# Nanobody substitutions against a BppU N-terminal domain-containing protein

Target, a BppU N-terminal domain-containing protein from Caudoviricetes: MMRKNFEIIKGDTLAFAVEIGFDDNPTDLEEASFTVKRNADGENLFQKRLNHGITKVASMGNKLYYRIRVSPWDTKQLEGGFYYYDLEIRINGDVFTILNGLFIIENDITEY

Starting nanobody: EVQLVESGGGLVKPGGSLRLSCAASGFTLSEHPMFWFRQAPGKEREFVSAINSAGNTAYADSVKGRFTISRDNAKNSLYLQMNSLRAEDTAVYYCVTTLRFGDILIEYWGQGTLVTVSS

In silico complex, binder last:
């Protein structure tokens, strides 16, 4: 599990990739979710999921590459501030949180 | 500064061939995964091909057997040989790398080069 904070202007696209390594032949992810909340134990504000904002890019050797895309629609209506996120995957029936941290939303320059 | 500059796009007839080039600067190309993506008009960007530092390659199903990814370490350049081109290959082609920052990969995209397959 790895900690990373994101900082974006509301309504901008955020995209990044993750590399997931295996000892053997790679297995595709069964599920993946990128979840953003106002508080650590609060309701989901938005979520990206496998084939809905999280897509397989490629497998190369014993590694899988997945791309996470947060669209402008996901954040356009949110207030500026500090939010919490995690990225969870499921593989072979097991669930892992592979990233978590703060998701920091800034208001648009011309918007107050 | 990381820069990726694509070239080699153009107009070609169906069944023809083109070779795309991507000149990289600001990093050593052979030490990072490199990707080709494309975007057809009105569509989202889609994966085409990749090569990693170990030399493993990957291809989208739609291009397997027709496209070949390669690199030239001395020129710090990535290539895509495109054979047996079809109308559906018409798109802007992008060279992409990811550089590791902690536990995530930050994407760097070139400007793209247009390939038009038309009779």
């Amino acid at each position: 599990m790895m900690r990373k904070n994101f900082e974006i202007i509301k309504g901008d696209t955020l995209a990044f990739a993750v590399e997931i390594g295996f000892d053997d032949n790679p297995t595709d992810l069964e599920e993946a979710s990128f979840t953003v909340k106002r508080n650590a134990d609060g309701e989901n504000l938005f979520q990206k999921r496998l084939n809905h904002g999280i897509t397989k890019v490629a497998s190369m050797g014993n590694k899988l590459y997945y791309r996470i895309r947060v669209s402008p629609w996901d954040t356009k209506q949110l207030e500026g501030g500090f939010y919490y996120y995690d990225l969870e995957i499921r593989i072979n029936g097991d669930v892992f949180t592979i990233l978590n941290g703060l998701f920091i939303i800034e208001n648009d320059i011309t918007e107050y | 500064e990381v820069q990726l500059v694509e070239s080699g796009g153009g107009l070609v007839k169906p069944g023809g061939s083109l070779r795309l080039s991507c000149a990289a600067s600001g990093f050593t190309l052979s030490e990072h995964p490199m990707f080709w993506f494309r975007q057809a008009p009105g569509k989202e960007r889609e994966f085409v091909s990749a090569i990693n530092s170990a030399g493993n390659t990957a291809y989208a199903d739609s291009v397997k057997g027709r496209f070949t990814i390669s690199r030239d370490n001395a020129k710090n350049s990535l290539y895509l040989q495109m054979n047996s081109l079809r109308a559906e290959d018409t798109a802007v082609y992008y060279c992409v790398t990811t550089l590791r920052f902690g536990d995530i990969l930050i994407e760097y995209w070139g400007q793209g080069t247009l390939v038009t397959v038309s009779s």

The site consists mostly of strands. The binder's CDR1, CDR2 and framework cover target V57, A58, M60 and G61. Its CDR3 meets nonpolar target residues, including M2, F6, F16, A17 and L99, and the charged K4, E19 and R67. Numbering is sequential along each chain.

All structures and outcomes here are model predictions, not experimental results.

## Step 1: R to Y at position 100

Binder R100, in CDR3, forms a salt bridge with target E19. The tyrosine variant's predicted binding underperforms the running best, here the starting design. It has no reliable pose, but losing the charge pair is a likely cause.

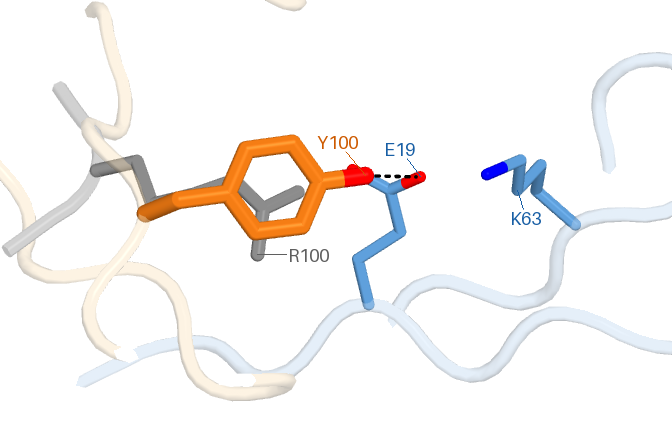
R to Y at position 100, with the old side chain gray, the new one orange, and target E19 and K63 blue. The close-ups each come from a single predicted structure, whose polar contacts are dashed; the text counts only contacts that most of the models share.

## Step 2: L to R at position 105

Binder L105, in CDR3, makes a backbone hydrogen bond with target A17 and packs against A17, E19 and Y65. The computed binding outcome for arginine is a large loss against the running best. Its contacts are uncertain; a long, charged side chain probably suits leucine's niche poorly.

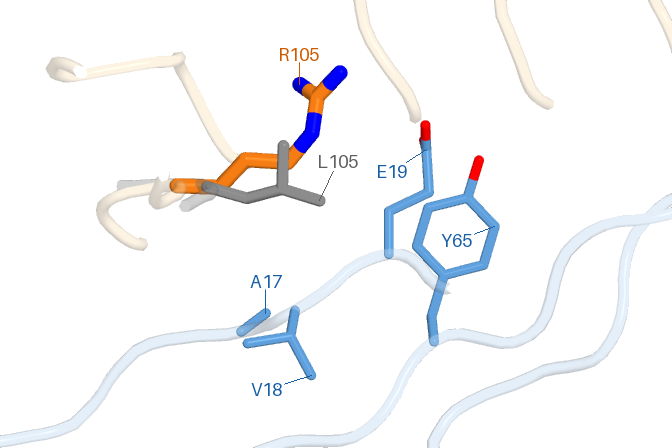
L to R at position 105, with target A17, V18, E19 and Y65.

## Step 3: N to M at position 52

Binder N52, in CDR2, rests on target M60. With methionine, modelled binding is far worse than the running best's. No dependable pose emerges, though the longer side chain may crowd M60.

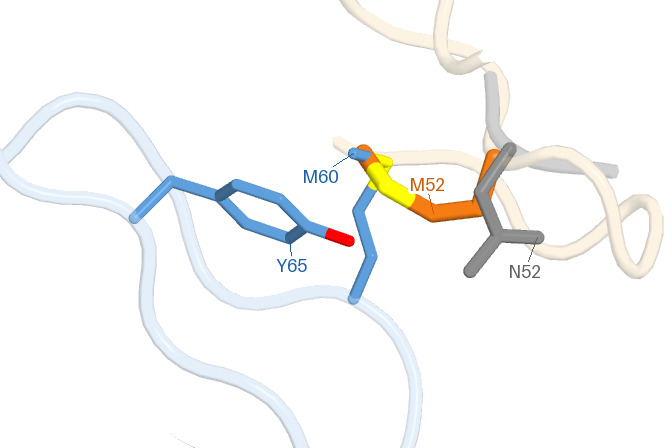
N to M at position 52, overlaid on the earlier pose, with target M60 and Y65.

## Step 4: D to G at position 103

Binder D103, in CDR3, lies against target M2. Following the change to glycine, predicted affinity increases, and this variant becomes the running best. G103 only grazes target M2, V18 and L99, so the benefit plausibly comes from removing a charge from nonpolar surroundings.

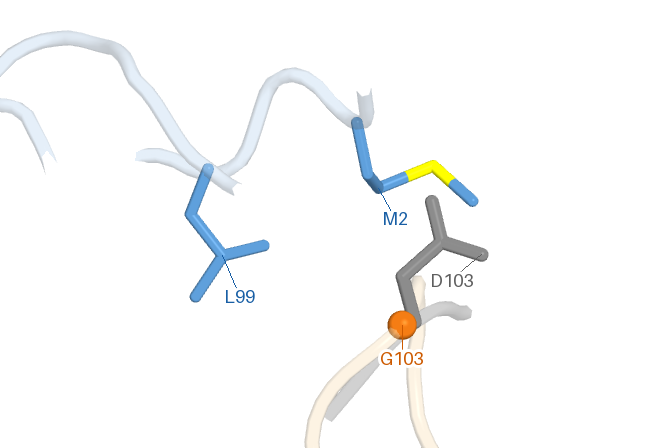
D to G at position 103, with target M2 and L99.

## Step 5: L to H at position 105

Binder L105 now packs against target A17 and Y65, keeping its backbone bond to A17. In predicted binding, the histidine variant falls far short of the running best. It cannot be placed reliably; a polar ring may be a poor stand-in for a branched hydrocarbon.

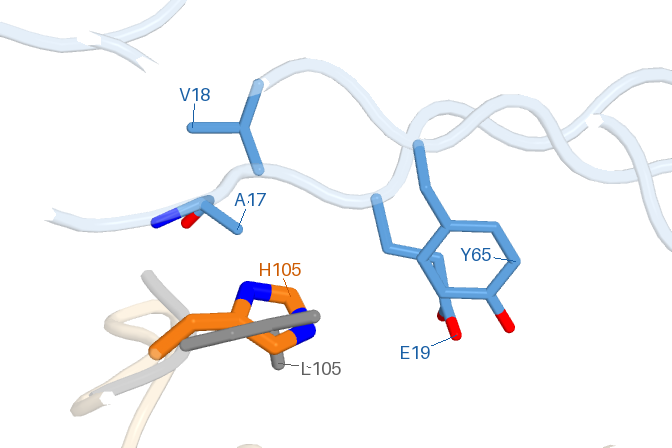
L to H at position 105, overlaid on the earlier pose, with target A17, V18, E19 and Y65.

## Step 6: N to M at position 52

With G103 in place, binder N52 still contacts target M60. Methionine brings a large loss in computed binding relative to the running best. The pose is again unresolved, suggesting a local problem independent of position 103.

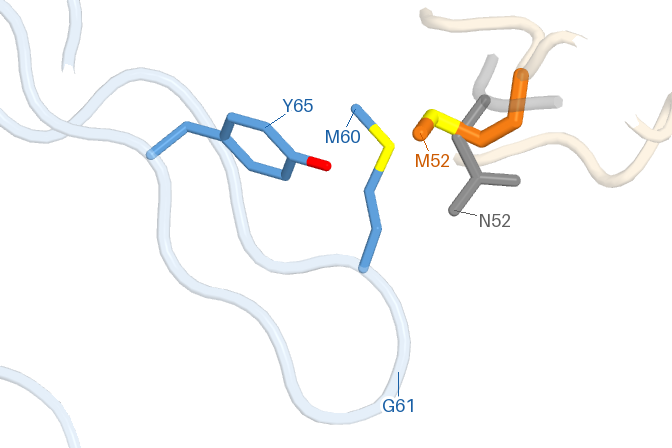
N to M at position 52, with target M60, G61 and Y65.

## Step 7: A to L at position 58

The binder's A58, in CDR2, lightly brushes the target's A58, S59 and M60. With leucine, binding is expected to be far worse than the running best's. No trustworthy contacts are available, but there may be too little room for leucine.

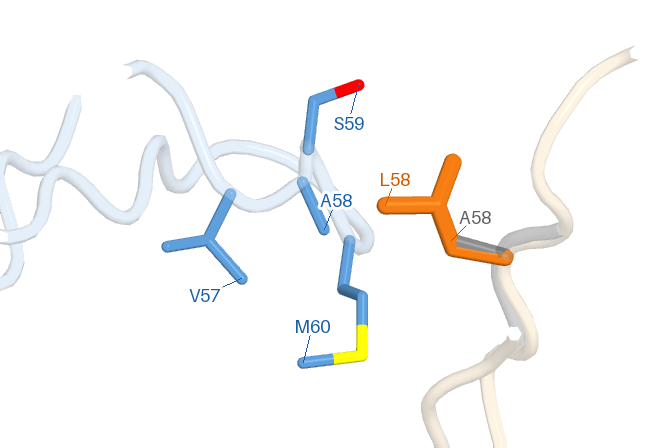
A to L at position 58, overlaid on the earlier pose, with target V57, A58, S59 and M60.

## Step 8: A to R at position 50

Binder A50, in CDR2, sits against target M60. Following the change to arginine, predicted affinity drops sharply from the running best. The arrangement is uncertain, but bulk and charge are probably hard to accommodate where a methyl group meets methionine.

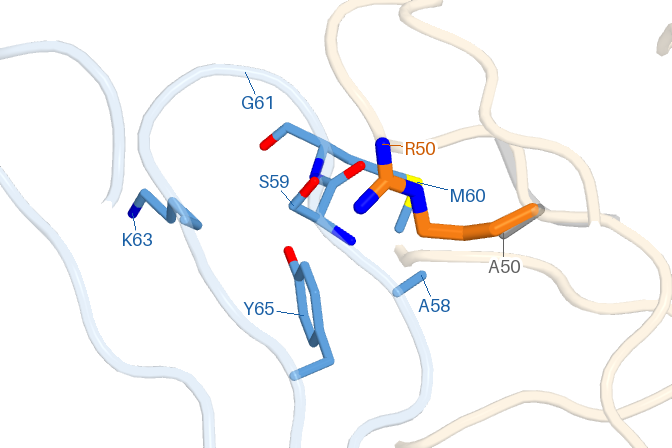
A to R at position 50, overlaid on the earlier pose, with target A58 through G61, K63 and Y65.

## Step 9: L to F at position 105

Binder L105 contacts target A17 and Y65. The phenylalanine variant's modelled binding underperforms the running best by a wide margin. It yields no clear pose. Since phenylalanine is also hydrophobic, leucine's size and shape seem to matter.

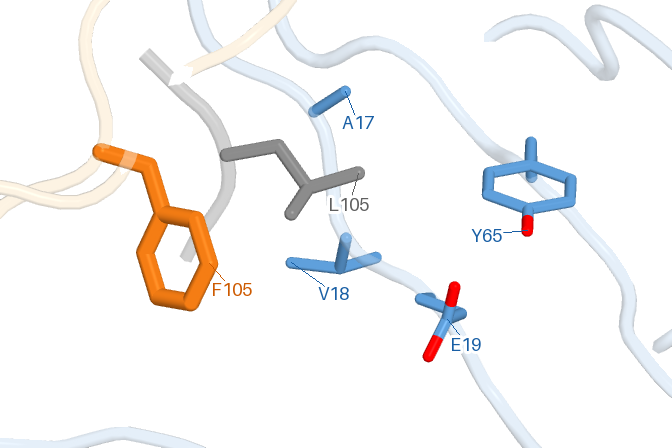
L to F at position 105, overlaid on the earlier pose, with target A17, V18, E19 and Y65.

## Step 10: I to L at position 51

Binder I51, in CDR2, makes only glancing contact with target M60. The predicted binding outcome for leucine is a wash, and the running best keeps isoleucine. L51 touches M60 just as lightly, consistent with a conservative change at a marginal contact.

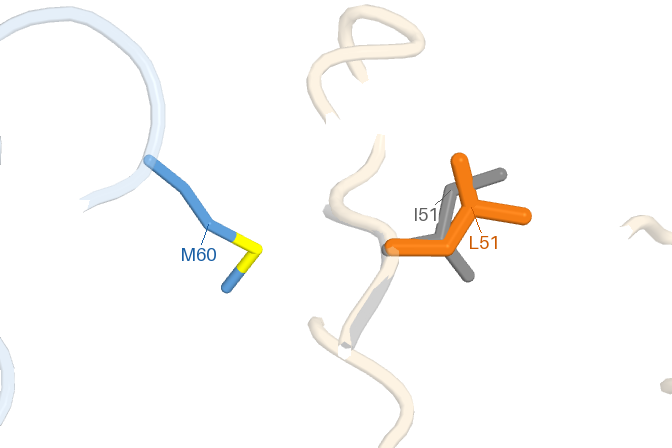
I to L at position 51, with target M60.

## Step 11: N to F at position 52

Binder N52 packs against target M60. With phenylalanine, computed binding is far worse than the running best's. Its placement is unreliable, but together with methionine it suggests that large nonpolar side chains do not fit here.

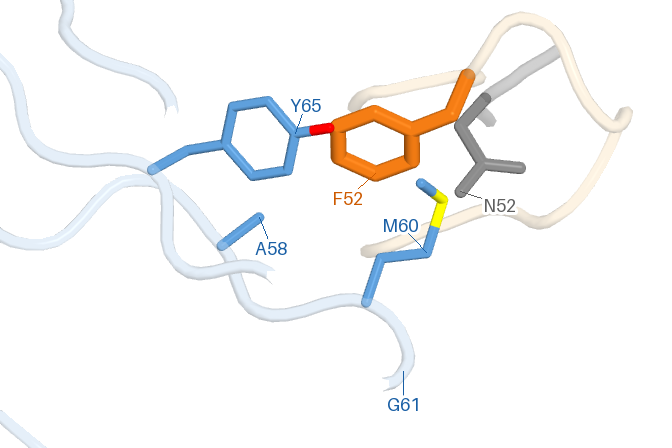
N to F at position 52, with target A58, M60, G61 and Y65.

## Step 12: N to D at position 52

Binder N52 lies against target M60. Following the change to aspartate, predicted affinity increases, and D52 joins G103 in the running best. Aspartate keeps the M60 contact, probably because it is close to asparagine in size and shape. The contacts do not explain its advantage.

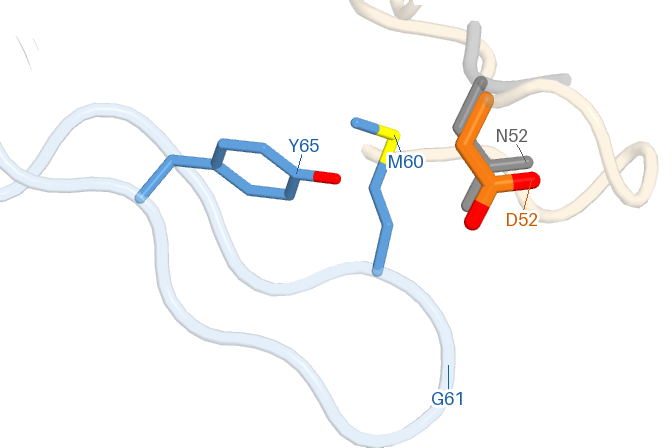
N to D at position 52, with target M60, G61 and Y65.

## Step 13: A to Y at position 50

Binder A50 rests on target M60. The tyrosine variant's predicted binding trails far behind the running best. No firm pose results. Tyrosine shares arginine's bulk but not its charge, pointing to size as the likely limit.

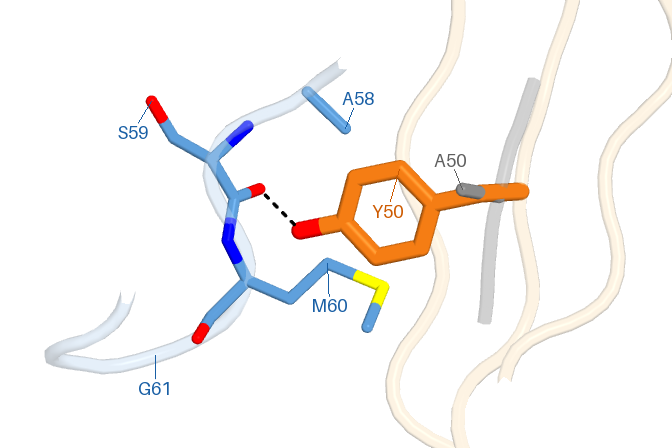
A to Y at position 50, with target A58, S59, M60 and G61.

## Step 14: L to H at position 105

With D52 and G103 present, binder L105 retains its contacts with target A17 and Y65. The modelled binding outcome for histidine is a heavy loss against the running best. The pose is again uncertain, and the apparent need for leucine's fit persists.

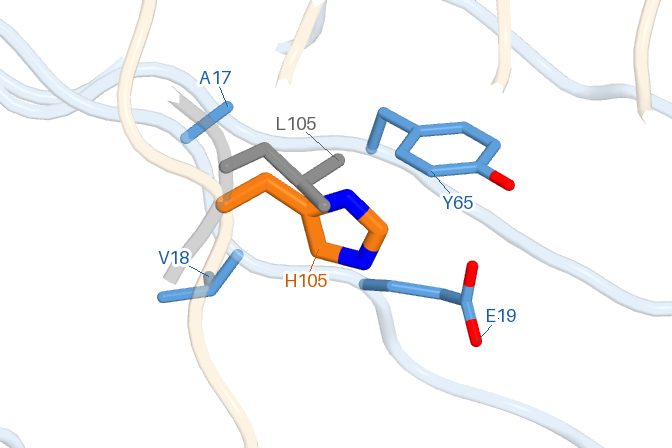
L to H at position 105, with target A17, V18, E19 and Y65.

## Step 15: G to V at position 103

Binder G103 skims target M2, V18 and L99. With valine, predicted binding is essentially unaffected, so the running best keeps glycine.

V103 packs against target M2 and L99 and makes a backbone hydrogen bond with target E19. Elsewhere, binder A58 gains packing with target M60, and binder F101 with target M2 and K4, while binder I104 loses target F6. These shifts may offset one another. Valine's parity with glycine also suggests that step 4 owes more to removing aspartate than to adding flexibility.

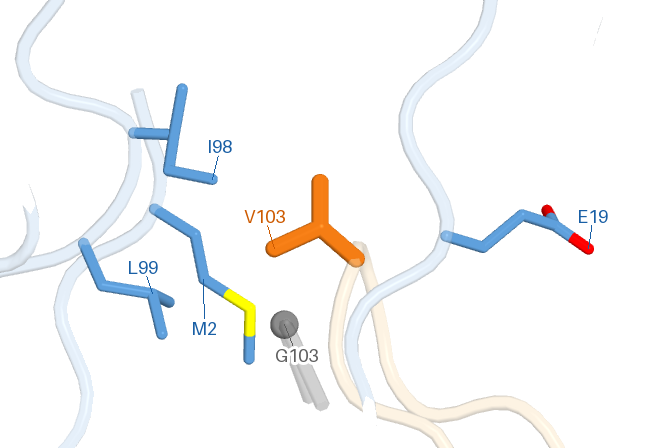
G to V at position 103, with target M2, E19, I98 and L99.

## Step 16: F to D at position 101

In the running best, binder F101, in CDR3, has no consistent target contact. Following the change to aspartate, computed affinity increases, and this variant becomes the running best. D101 forms a salt bridge with target K4, probably turning an idle position into a useful charge pair.

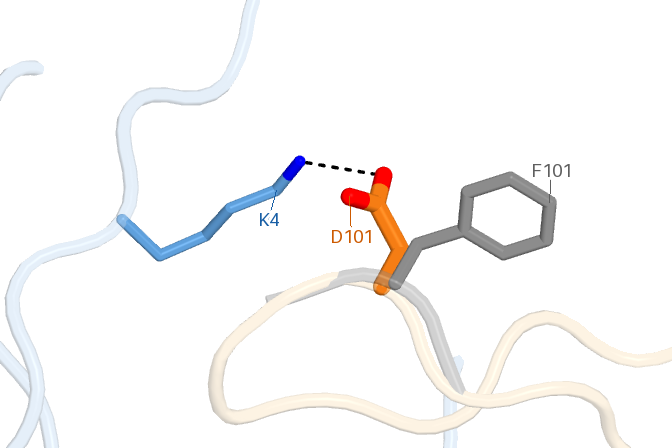
F to D at position 101, with target K4.

## The design with D52, D101 and G103

The overall best design: EVQLVESGGGLVKPGGSLRLSCAASGFTLSEHPMFWFRQAPGKEREFVSAIDSAGNTAYADSVKGRFTISRDNAKNSLYLQMNSLRAEDTAVYYCVTTLRDGGILIEYWGQGTLVTVSS

It carries N to D at position 52, F to D at position 101 and D to G at position 103. Its predicted binding is far better than the starting design's, and its interface is modelled with confidence.

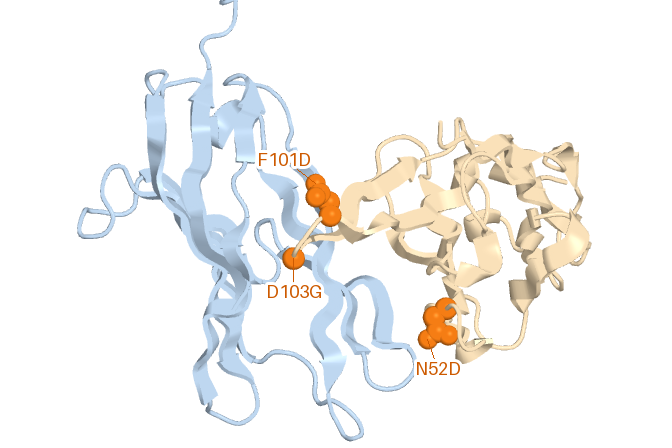
The whole final complex, with the target pale blue, the binder pale orange, and side chains that differ from the start as orange spheres.

## What this target wants from a binder

Around target V57 and M60, the predictions favor aromatic packing beside compact CDR2 residues. Binder F35, F37 and F47 cover V57, while F35, A50, D52 and N56 surround M60. Alanine is preferred at binder positions 50 and 58, and aspartate at 52. Every bulkier replacement tried at these three positions is strongly disfavored, whereas position 51 accepts isoleucine or leucine.

In CDR3, the predictions favor leucine at 105, against target A17 and Y65; arginine, histidine and phenylalanine are best avoided there. Binder I104 supplies hydrophobic packing against target F6, F16 and L99, and position 103 does better with uncharged glycine or valine than with aspartate.

Charge pairs complete the interface: binder R100 with target E19, binder D101 with target K4, and binder E107 with target R67. The roles of binder F35, F37, F47, N56, I104 and E107 rest on modelled contacts alone, since none is varied. Overall, the predictions favor small side chains around target M60, aliphatic packing from CDR3, and complementary charges facing the target's charged residues.